Student: What is the target?

Tutor: An extradiol ring-cleavage dioxygenase from Actinomycetota, or possibly one domain of it.

Student: I have its sequence: MSLDRFNPDLAVHRLVQELKRDRILREEFERDPAAVAERSGLSAAEVAAIRGRDFKALFELGMHPFLLGQLSRLIFGTTEGTATSAAAEALVASLRGEDAPAS

And the starting nanobody, numbered sequentially: EVQLVESGGGLVQPGGSLRLSCAASGRTSSIDDMGWFRQAPGQEREFVALIDLLIGLTDYSDSAKGRFTISRDNAKNTVYLQMNSLKPEDTGVYFCAAISYRYRLLEYWGQGTQVTVSS

Folding the sequences together gives this model.
């Protein structure tokens, strides 16, 4: 797992954990992810990426791949154990770029 | 400090099943996610499955989907990997991992448990 892109200061990392803890916030996020991101203090770059479903941009800002996968599930409203097609496909494409190591 | 202890590995025939357990102890309240990785000889360690400890969101590698199930028991600070329809390519050392994403990335690893799938 590559750690050179991990940015511990990204507000989206904290937002993912808050969404897990707070069902009401999670339901609001499913309805309007960008609005919740804005009032949660995410940077303009993070909000734009969430609005545009640009998971690669979040990865390049330093978001951990596992948290990125969880965020995709939270954006599309996927409940525990339910797969989503669009978010899963976008995440797999990002991880495939990451899984093309020197070997 | 977090300590992880895996159990449940062994020798099984192709098509068989195993259930791995990973018990976490120590400062477990800091753990956000737990999961399993595996490593065959001469290969890099690869992701198998992950579960978040707050609401149970799961993620699986392509090779694990449909055959393996990760689950949790938060009261026991334990996660499980139910492995069905095992194949020889599943052979390797299975490592439990615990991850904290707080203000820096912290990864904790168990010592591993051997899974051998062979006739």
């Amino acid at each position: 797992m590559s750690l050179d892109r991990f940015n511990p200061d990204l507000a989206v990392h904290r937002l993912v954990q808050e969404l897990k803890r707070d069902r009401i916030l999670r339901e609001e996020f499913e309805r309007d992810p960008a609005a919740v991101a804005e009032r949660s203090g995410l940077s303009a770059a993070e909000v734009a990426a969430i609005r545009g479903r640009d998971f690669k941009a979040l990865f390049e800002l330093g978001m951990h791949p596992f948290l990125l996968g969880q965020l995709s599930r939270l954006i599309f409203g996927t409940t525990e154990g339910t797969a989503t097609s669009a978010a899963a496909e976008a995440l797999v494409a990002s991880l495939r770029g990451e899984d093309a190591p020197a070997s | 400090e977090v300590q992880l202890v895996e159990s449940g590995g062994g020798l099984v025939q192709p098509g068989g099943s195993l259930r791995l357990s990973c018990a976490a102890s120590g400062r477990t309240s800091s753990i956000d996610d737990m999961g399993w990785f595996r490593q065959a000889p001469g290969q890099e360690r690869e992701f198998v499955a992950l579960i978040d400890l707050l609401i149970g969101l799961t993620d699986y590698s392509d090779s694990a989907k449909g055959r393996f199930t990760i689950s949790r028991d938060n009261a026991k600070n334990t996660v499980y990997l139910q492995m069905n329809s095992l194949k020889p390519e599943d052979t390797g050392v299975y490592f439990c991992a615990a991850i904290s994403y707080r203000y820096r990335l912290l990864e904790y690893w168990g010592q591993g448990t051997q899974v051998t799938v062979s006739s």

Where is the site?

Tutor: It spans the target's helical residues around Lys20, Phe66 and Arg73, plus loop residues including Phe6 and His64. All structures and binding effects here are predictions from computer models, not measurements.

Student: Should I prioritize Leu57→Glu + Ile99→Phe in the binder?

Tutor: No, predicted binding falls sharply. Leu57 in CDR2 lay against the target's Gln70 and Arg73, and Ile99 in CDR3 against Phe66. The variant has no reliable pose to explain the drop.

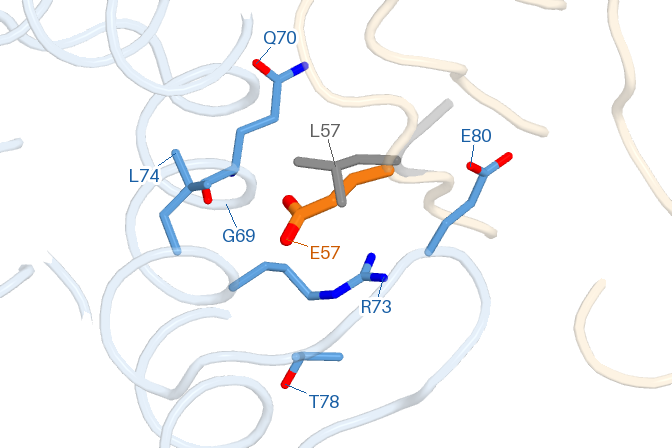
Leu57→Glu near the target's Gln70 and Arg73, overlaid on the earlier pose, with old side chains gray, new ones orange and target residues blue. Here and below, any dashes link polar atoms that lie close in one sampled model; some don't hold up in repeat predictions, and the text doesn't count them.

Student: Briefly: Leu57→Phe + Tyr101→Asp + Tyr103→Phe and binding?

Tutor: The trial is predicted to impair it. The binder shifts, and Phe57 only grazes the target's Arg73. In CDR3, Asp101 meets Gln17 instead of His64 and Leu67, while Phe103 makes a backbone hydrogen bond to Arg14.

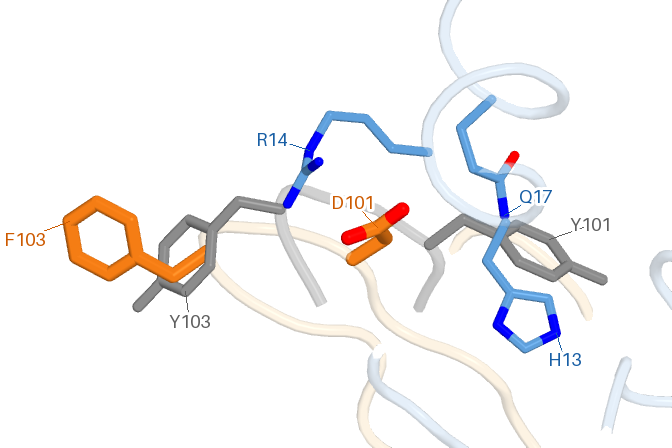
Tyr101→Asp + Tyr103→Phe near the target's Arg14 and Gln17.

Student: How's binding affected by Ile55→Thr + Tyr101→Leu + Leu105→Phe?

Tutor: Negatively, in the model. The binder docks differently: position 55 leaves the target's Lys20 and Arg26 for His64 and Phe66, Leu101 moves to Arg73, and position 105 abandons Leu3, Phe6 and His64 for Lys20, Arg26 and Leu74.

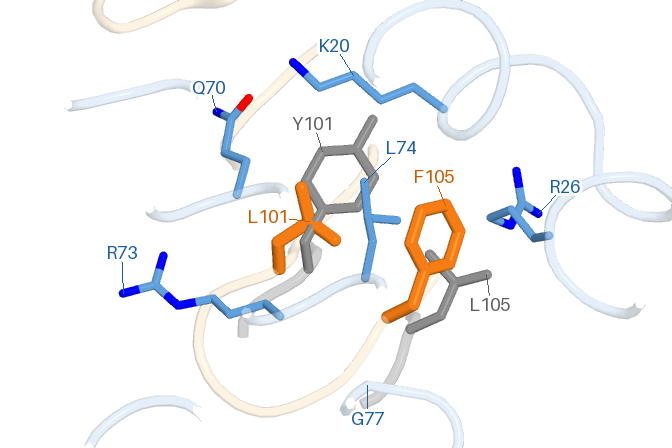
Tyr101→Leu + Leu105→Phe near the target's Lys20, Arg73 and Leu74.

Student: Does Asp32→Glu + Asp52→Ala favour binding or disfavour it?

Tutor: It strongly disfavours predicted binding. Alanine cannot keep Asp52's salt bridge to the target's Lys20, a plausible cost. In CDR1, Asp32 brushed Gln17, but Glu32 finds no lasting partner.

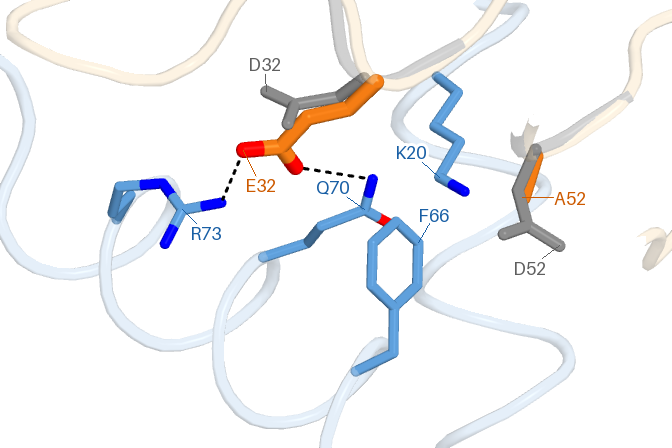
Asp32→Glu + Asp52→Ala with the target's Lys20 and Gln70.

Student: What's the binding verdict on Leu54→Ser + Tyr101→Arg?

Tutor: Unfavorable: much weaker predicted binding, with no dependable pose. Leu54 rested on the target's Lys20, and Tyr101 on His64 and Leu67. Both replacements surrender nonpolar surface, which may matter.

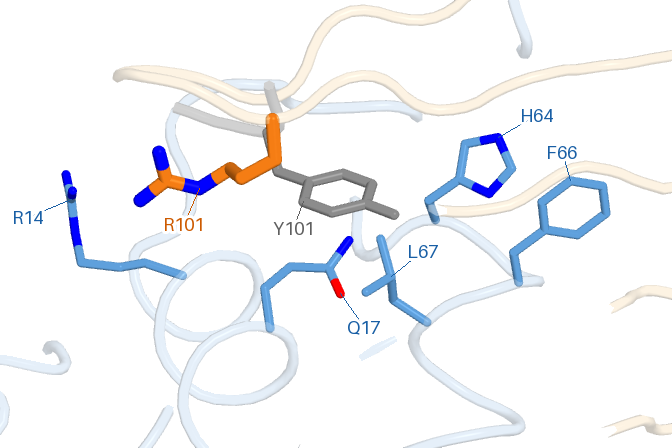
Tyr101→Arg near the target's His64 and Leu67.

Student: Hypothetically, would Leu50→Arg + Ile55→Asp + Gly56→Ser make binding worse or better?

Tutor: Worse, as modelled. Arg50 keeps Leu50's contact with the target's Phe66 and hydrogen-bonds to its backbone, but sits near Arg73, a likely repulsion. Asp55 loses Lys20 and Arg26, and position 56 stays uninvolved.

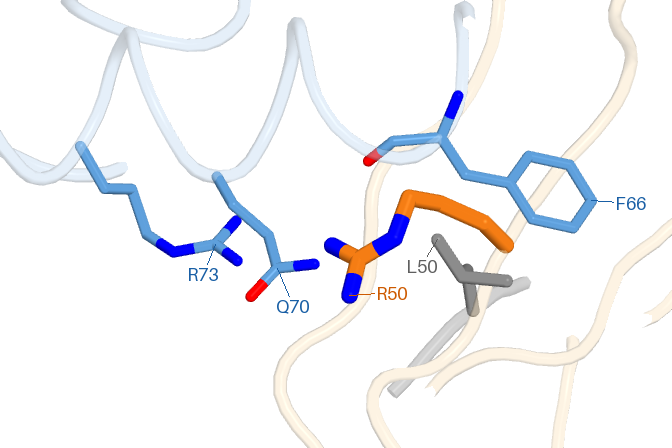
Leu50→Arg beside the target's Phe66 and Arg73.

Student: Should I prioritize Asp52→His + Leu105→Phe?

Tutor: No, expected binding falls steeply, and no trustworthy pose emerges. Histidine removes the negative charge facing the target's Lys20, though the ring replacing Leu105 beside Phe6 could also contribute.

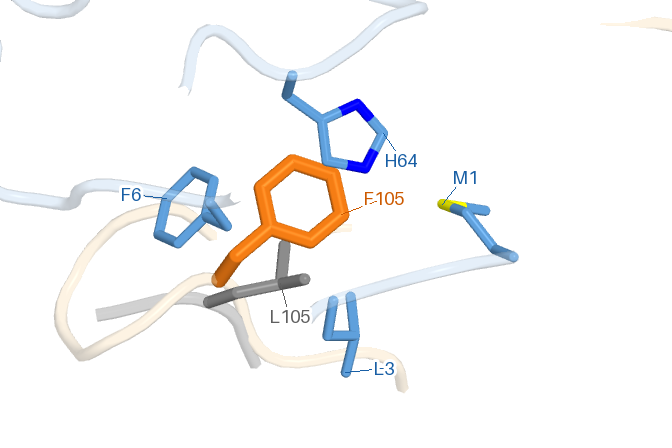
Leu105→Phe near the target's Phe6 and His64, overlaid on the earlier pose.

Student: Briefly: Leu50→Ile + Leu57→Ile + Tyr101→Glu and binding?

Tutor: Predicted to impair it greatly. Ile50 retains the target's Phe66, but Ile57 only skims Gln70 and Arg73. Glu101 leaves His64 and Leu67 for His13, Arg14 and Gln17.

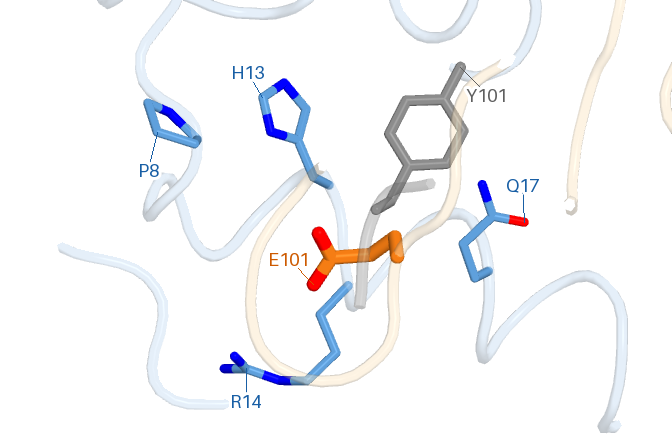
Tyr101→Glu near the target's His13, Arg14 and Gln17.

Student: How's binding affected by Leu54→Asn + Tyr103→Leu?

Tutor: Very negatively, by prediction. Polar Asn54 hardly reaches the target's Lys20, where leucine packed. Position 103 loses its faint touch on Pro8, and the shifted binder's Tyr101 leaves His64 and Leu67.

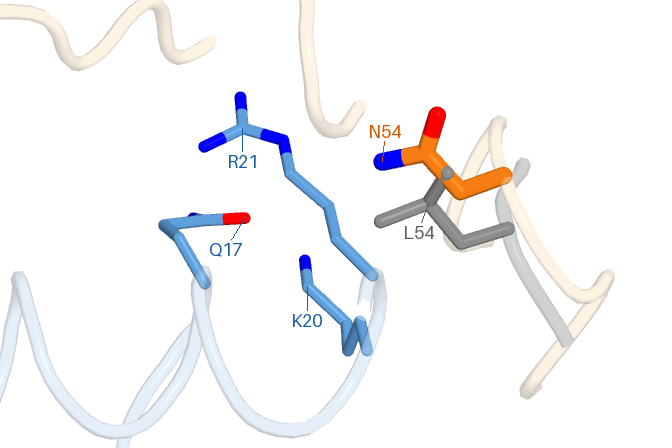
Leu54→Asn near the target's Lys20 and Arg21.

Student: Does Leu50→Tyr + Leu54→Tyr + Leu105→Met favour binding or disfavour it?

Tutor: The model disfavours it. Tyr50 adds the target's Gln70, Tyr54 trades Lys20 for Arg21, and Met105 spreads to Pro8, His13 and Leu67. Tyr101 loses its partners, however, perhaps offsetting those gains.

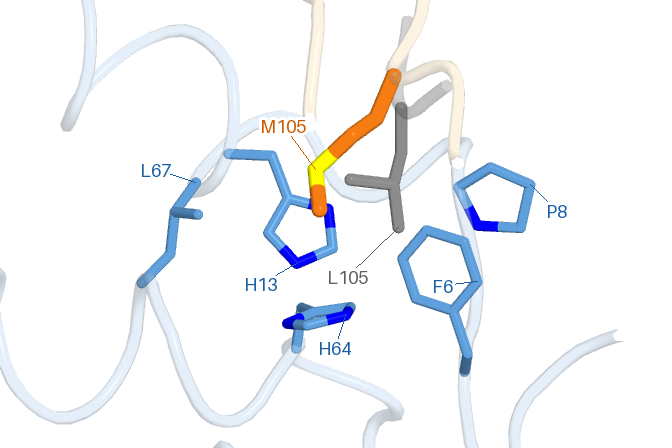
Leu105→Met among the target's Phe6, Pro8, His64 and Leu67.

Student: What's the binding verdict on Asp32→Leu + Tyr103→Leu?

Tutor: Unfavorable: far weaker computed binding. Leu32 sits more firmly on the target's Gln17, but Leu103 holds nothing, and Tyr101 again slips off His64 and Leu67.

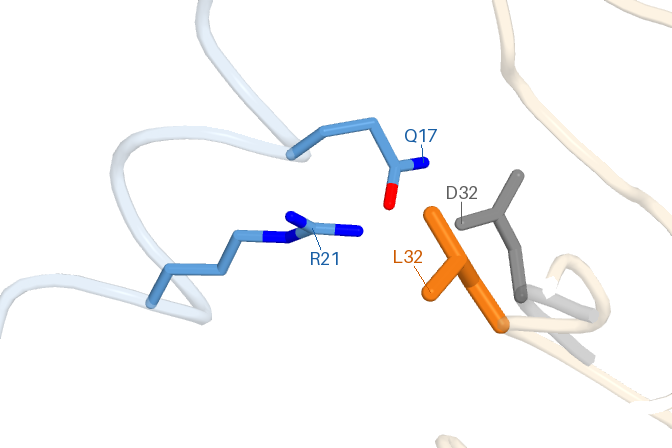
Asp32→Leu near the target's Gln17 and Arg21.

Student: Hypothetically, would Leu54→Tyr + Ile55→Thr make binding worse or better?

Tutor: Neither, by prediction, so the starting design remains the incumbent. Tyr54 moves to the target's Arg21, Thr55 loses Lys20 and Arg26, and Asp32 gains a salt bridge to Arg21. Tyr101 disengages here too, so that loss alone cannot explain the earlier drops.

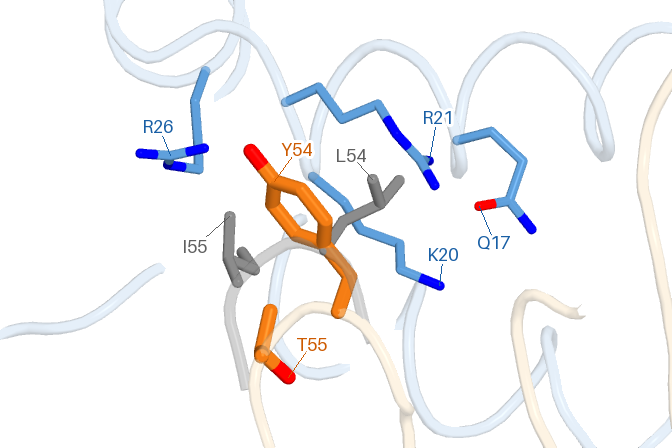
Leu54→Tyr + Ile55→Thr near the target's Lys20, Arg21 and Arg26.

Student: Should I prioritize Leu54→Phe + Ile55→Val?

Tutor: Yes, predicted binding rises, and both mutations enter the incumbent. Phe54 keeps the target's Lys20 and adds Arg21, while Val55 keeps Lys20 and Arg26 and reaches Thr78. Nonpolar groups plausibly suit the long carbon stems of these basic residues. Asp32 also bridges to Arg21, though it did so in weaker variants too.

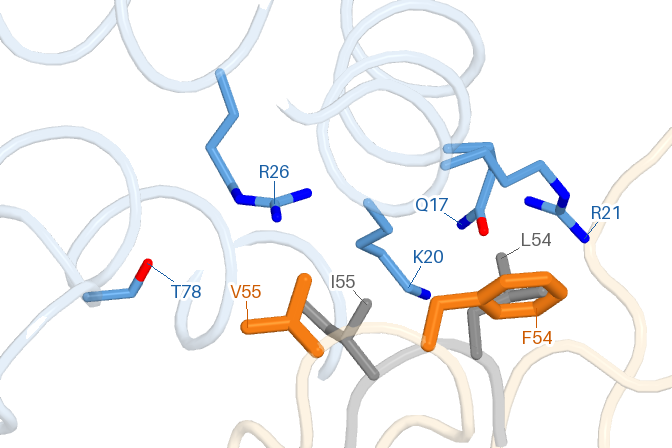
Leu54→Phe + Ile55→Val beside the target's Lys20, Arg21 and Arg26.

Student: Briefly: Asp52→Arg + Thr58→Glu + Tyr101→Lys and binding?

Tutor: Expected to impair it severely, with no credible pose. Asp52 lay against the target's Lys20, Thr58's backbone bonded to Arg73, and Tyr101 covered His64 and Leu67. New positive charges may suit this basic surface poorly.

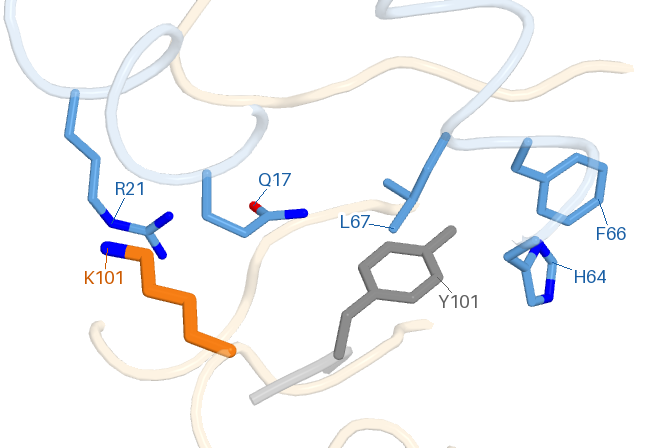
Tyr101→Lys near the target's His64 and Leu67, overlaid on the earlier pose.

Student: How's binding affected by Leu57→Tyr + Arg102→Ile + Leu105→Tyr?

Tutor: Positively, in the model, and all three join the incumbent. Arg102 sat near the target's like-charged Arg21, whereas Ile102 nestles against His13, Arg14 and Gln17. Tyr105 keeps Phe6 and His64, adding Leu3 and a hydrogen bond to His64. Tyr57 retains Gln70, Arg73 and Leu74 but loses Thr78. Relieved repulsion and the new bond may help, but the credit cannot be divided.

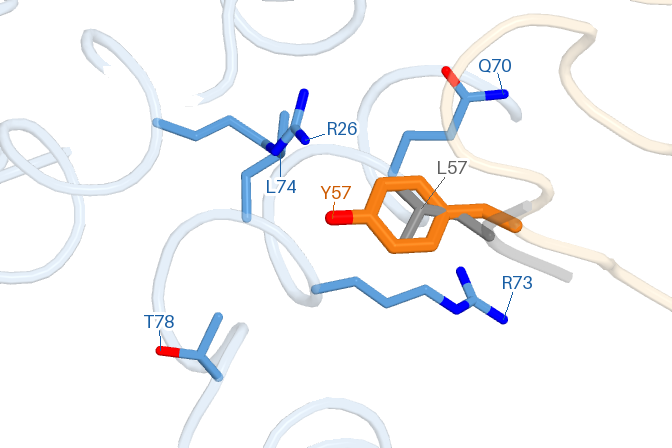
Leu57→Tyr beside the target's Gln70, Arg73 and Leu74.

Student: Does Asp52→Met + Val55→Trp + Tyr57→Phe favour binding or disfavour it?

Tutor: It heavily disfavours modelled binding. Met52 removes the acid beside the target's Lys20, Trp55 adds bulk where valine met Lys20 and Arg26, and Phe57 lacks tyrosine's hydroxyl. Without a reliable pose, the cause stays open.

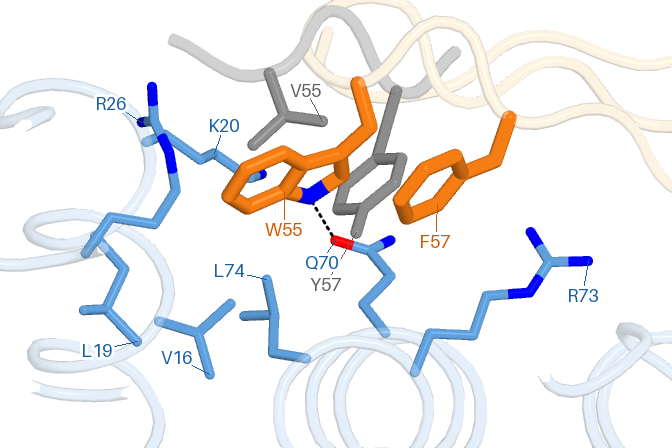
Val55→Trp + Tyr57→Phe near the target's Lys20, Arg26 and Arg73.

Student: What's the binding verdict on Asp32→Ser + Tyr57→Ile + Ile102→Gly?

Tutor: Unfavorable: much weaker expected binding, and no convincing pose. The mutations remove the acid paired with the target's Arg21, the ring on Arg73 and the side chain against His13, Arg14 and Gln17.

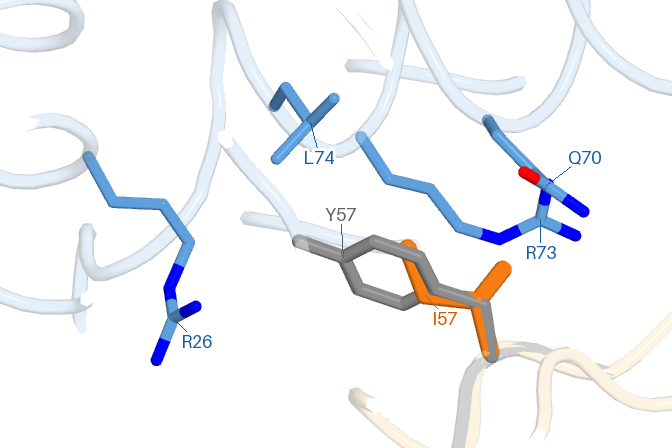
Tyr57→Ile near the target's Arg73 and Leu74, overlaid on the earlier pose.

Student: Hypothetically, would Thr58→Trp + Tyr101→Val make binding worse or better?

Tutor: Far worse, by prediction. The binder docks another way, position 58 loses its backbone bond to the target's Arg73, and Val101 meets Gln70 rather than His64 and Leu67.

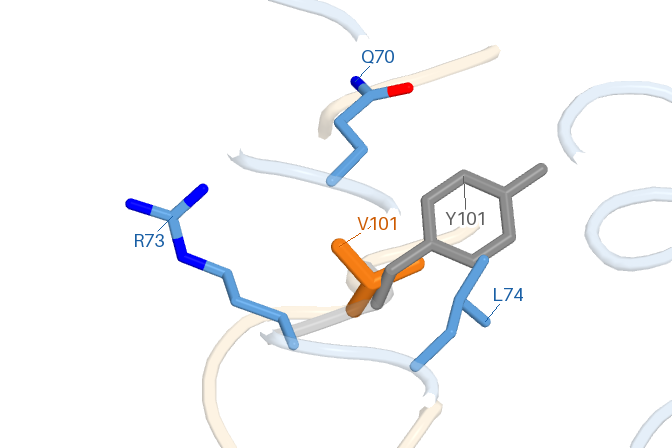
Tyr101→Val near the target's Gln70 and Arg73.

Student: Which design is best overall?

Tutor: The one carrying Leu54→Phe + Ile55→Val + Leu57→Tyr + Arg102→Ile + Leu105→Tyr, with a confidently modelled interface and far better predicted binding than the start: EVQLVESGGGLVQPGGSLRLSCAASGRTSSIDDMGWFRQAPGQEREFVALIDLFVGYTDYSDSAKGRFTISRDNAKNTVYLQMNSLKPEDTGVYFCAAISYIYRYLEYWGQGTQVTVSS

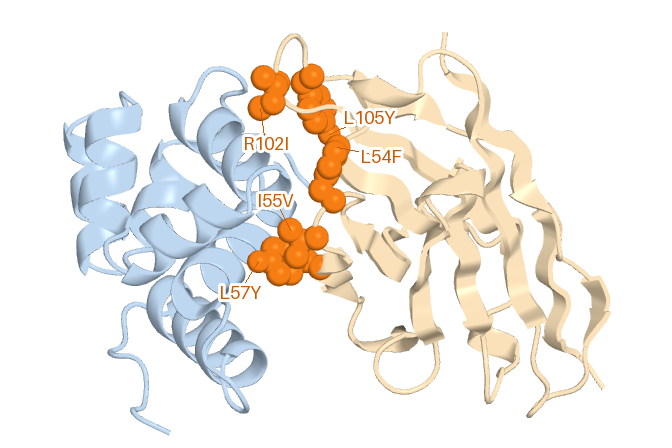
The final complex, with target pale blue, binder pale orange and mutated side chains as orange spheres.

Student: What does this target want from a binder?

Tutor: The predictions favor acids and nonpolar groups around its basic residues: the binder's Asp32 at Arg21, Asp33 and Asp52 at Lys20, and Phe54 and Val55 along Lys20, Arg21 and Arg26. The binder's Phe37, Phe47, Leu50 and Ile99 give the target's Phe66 hydrophobic cover. Tyrosines suit binder positions 57, 101 and 105, facing the target's Arg73, Leu67 and His64 respectively, while Ile102 packs against the helix carrying Arg14.

They discourage replacing the binder's Asp52 or Tyr101, putting small polar residues at 54, and adding positive charge at the interface. Since the mutations always came in groups, each single-position preference remains an inference.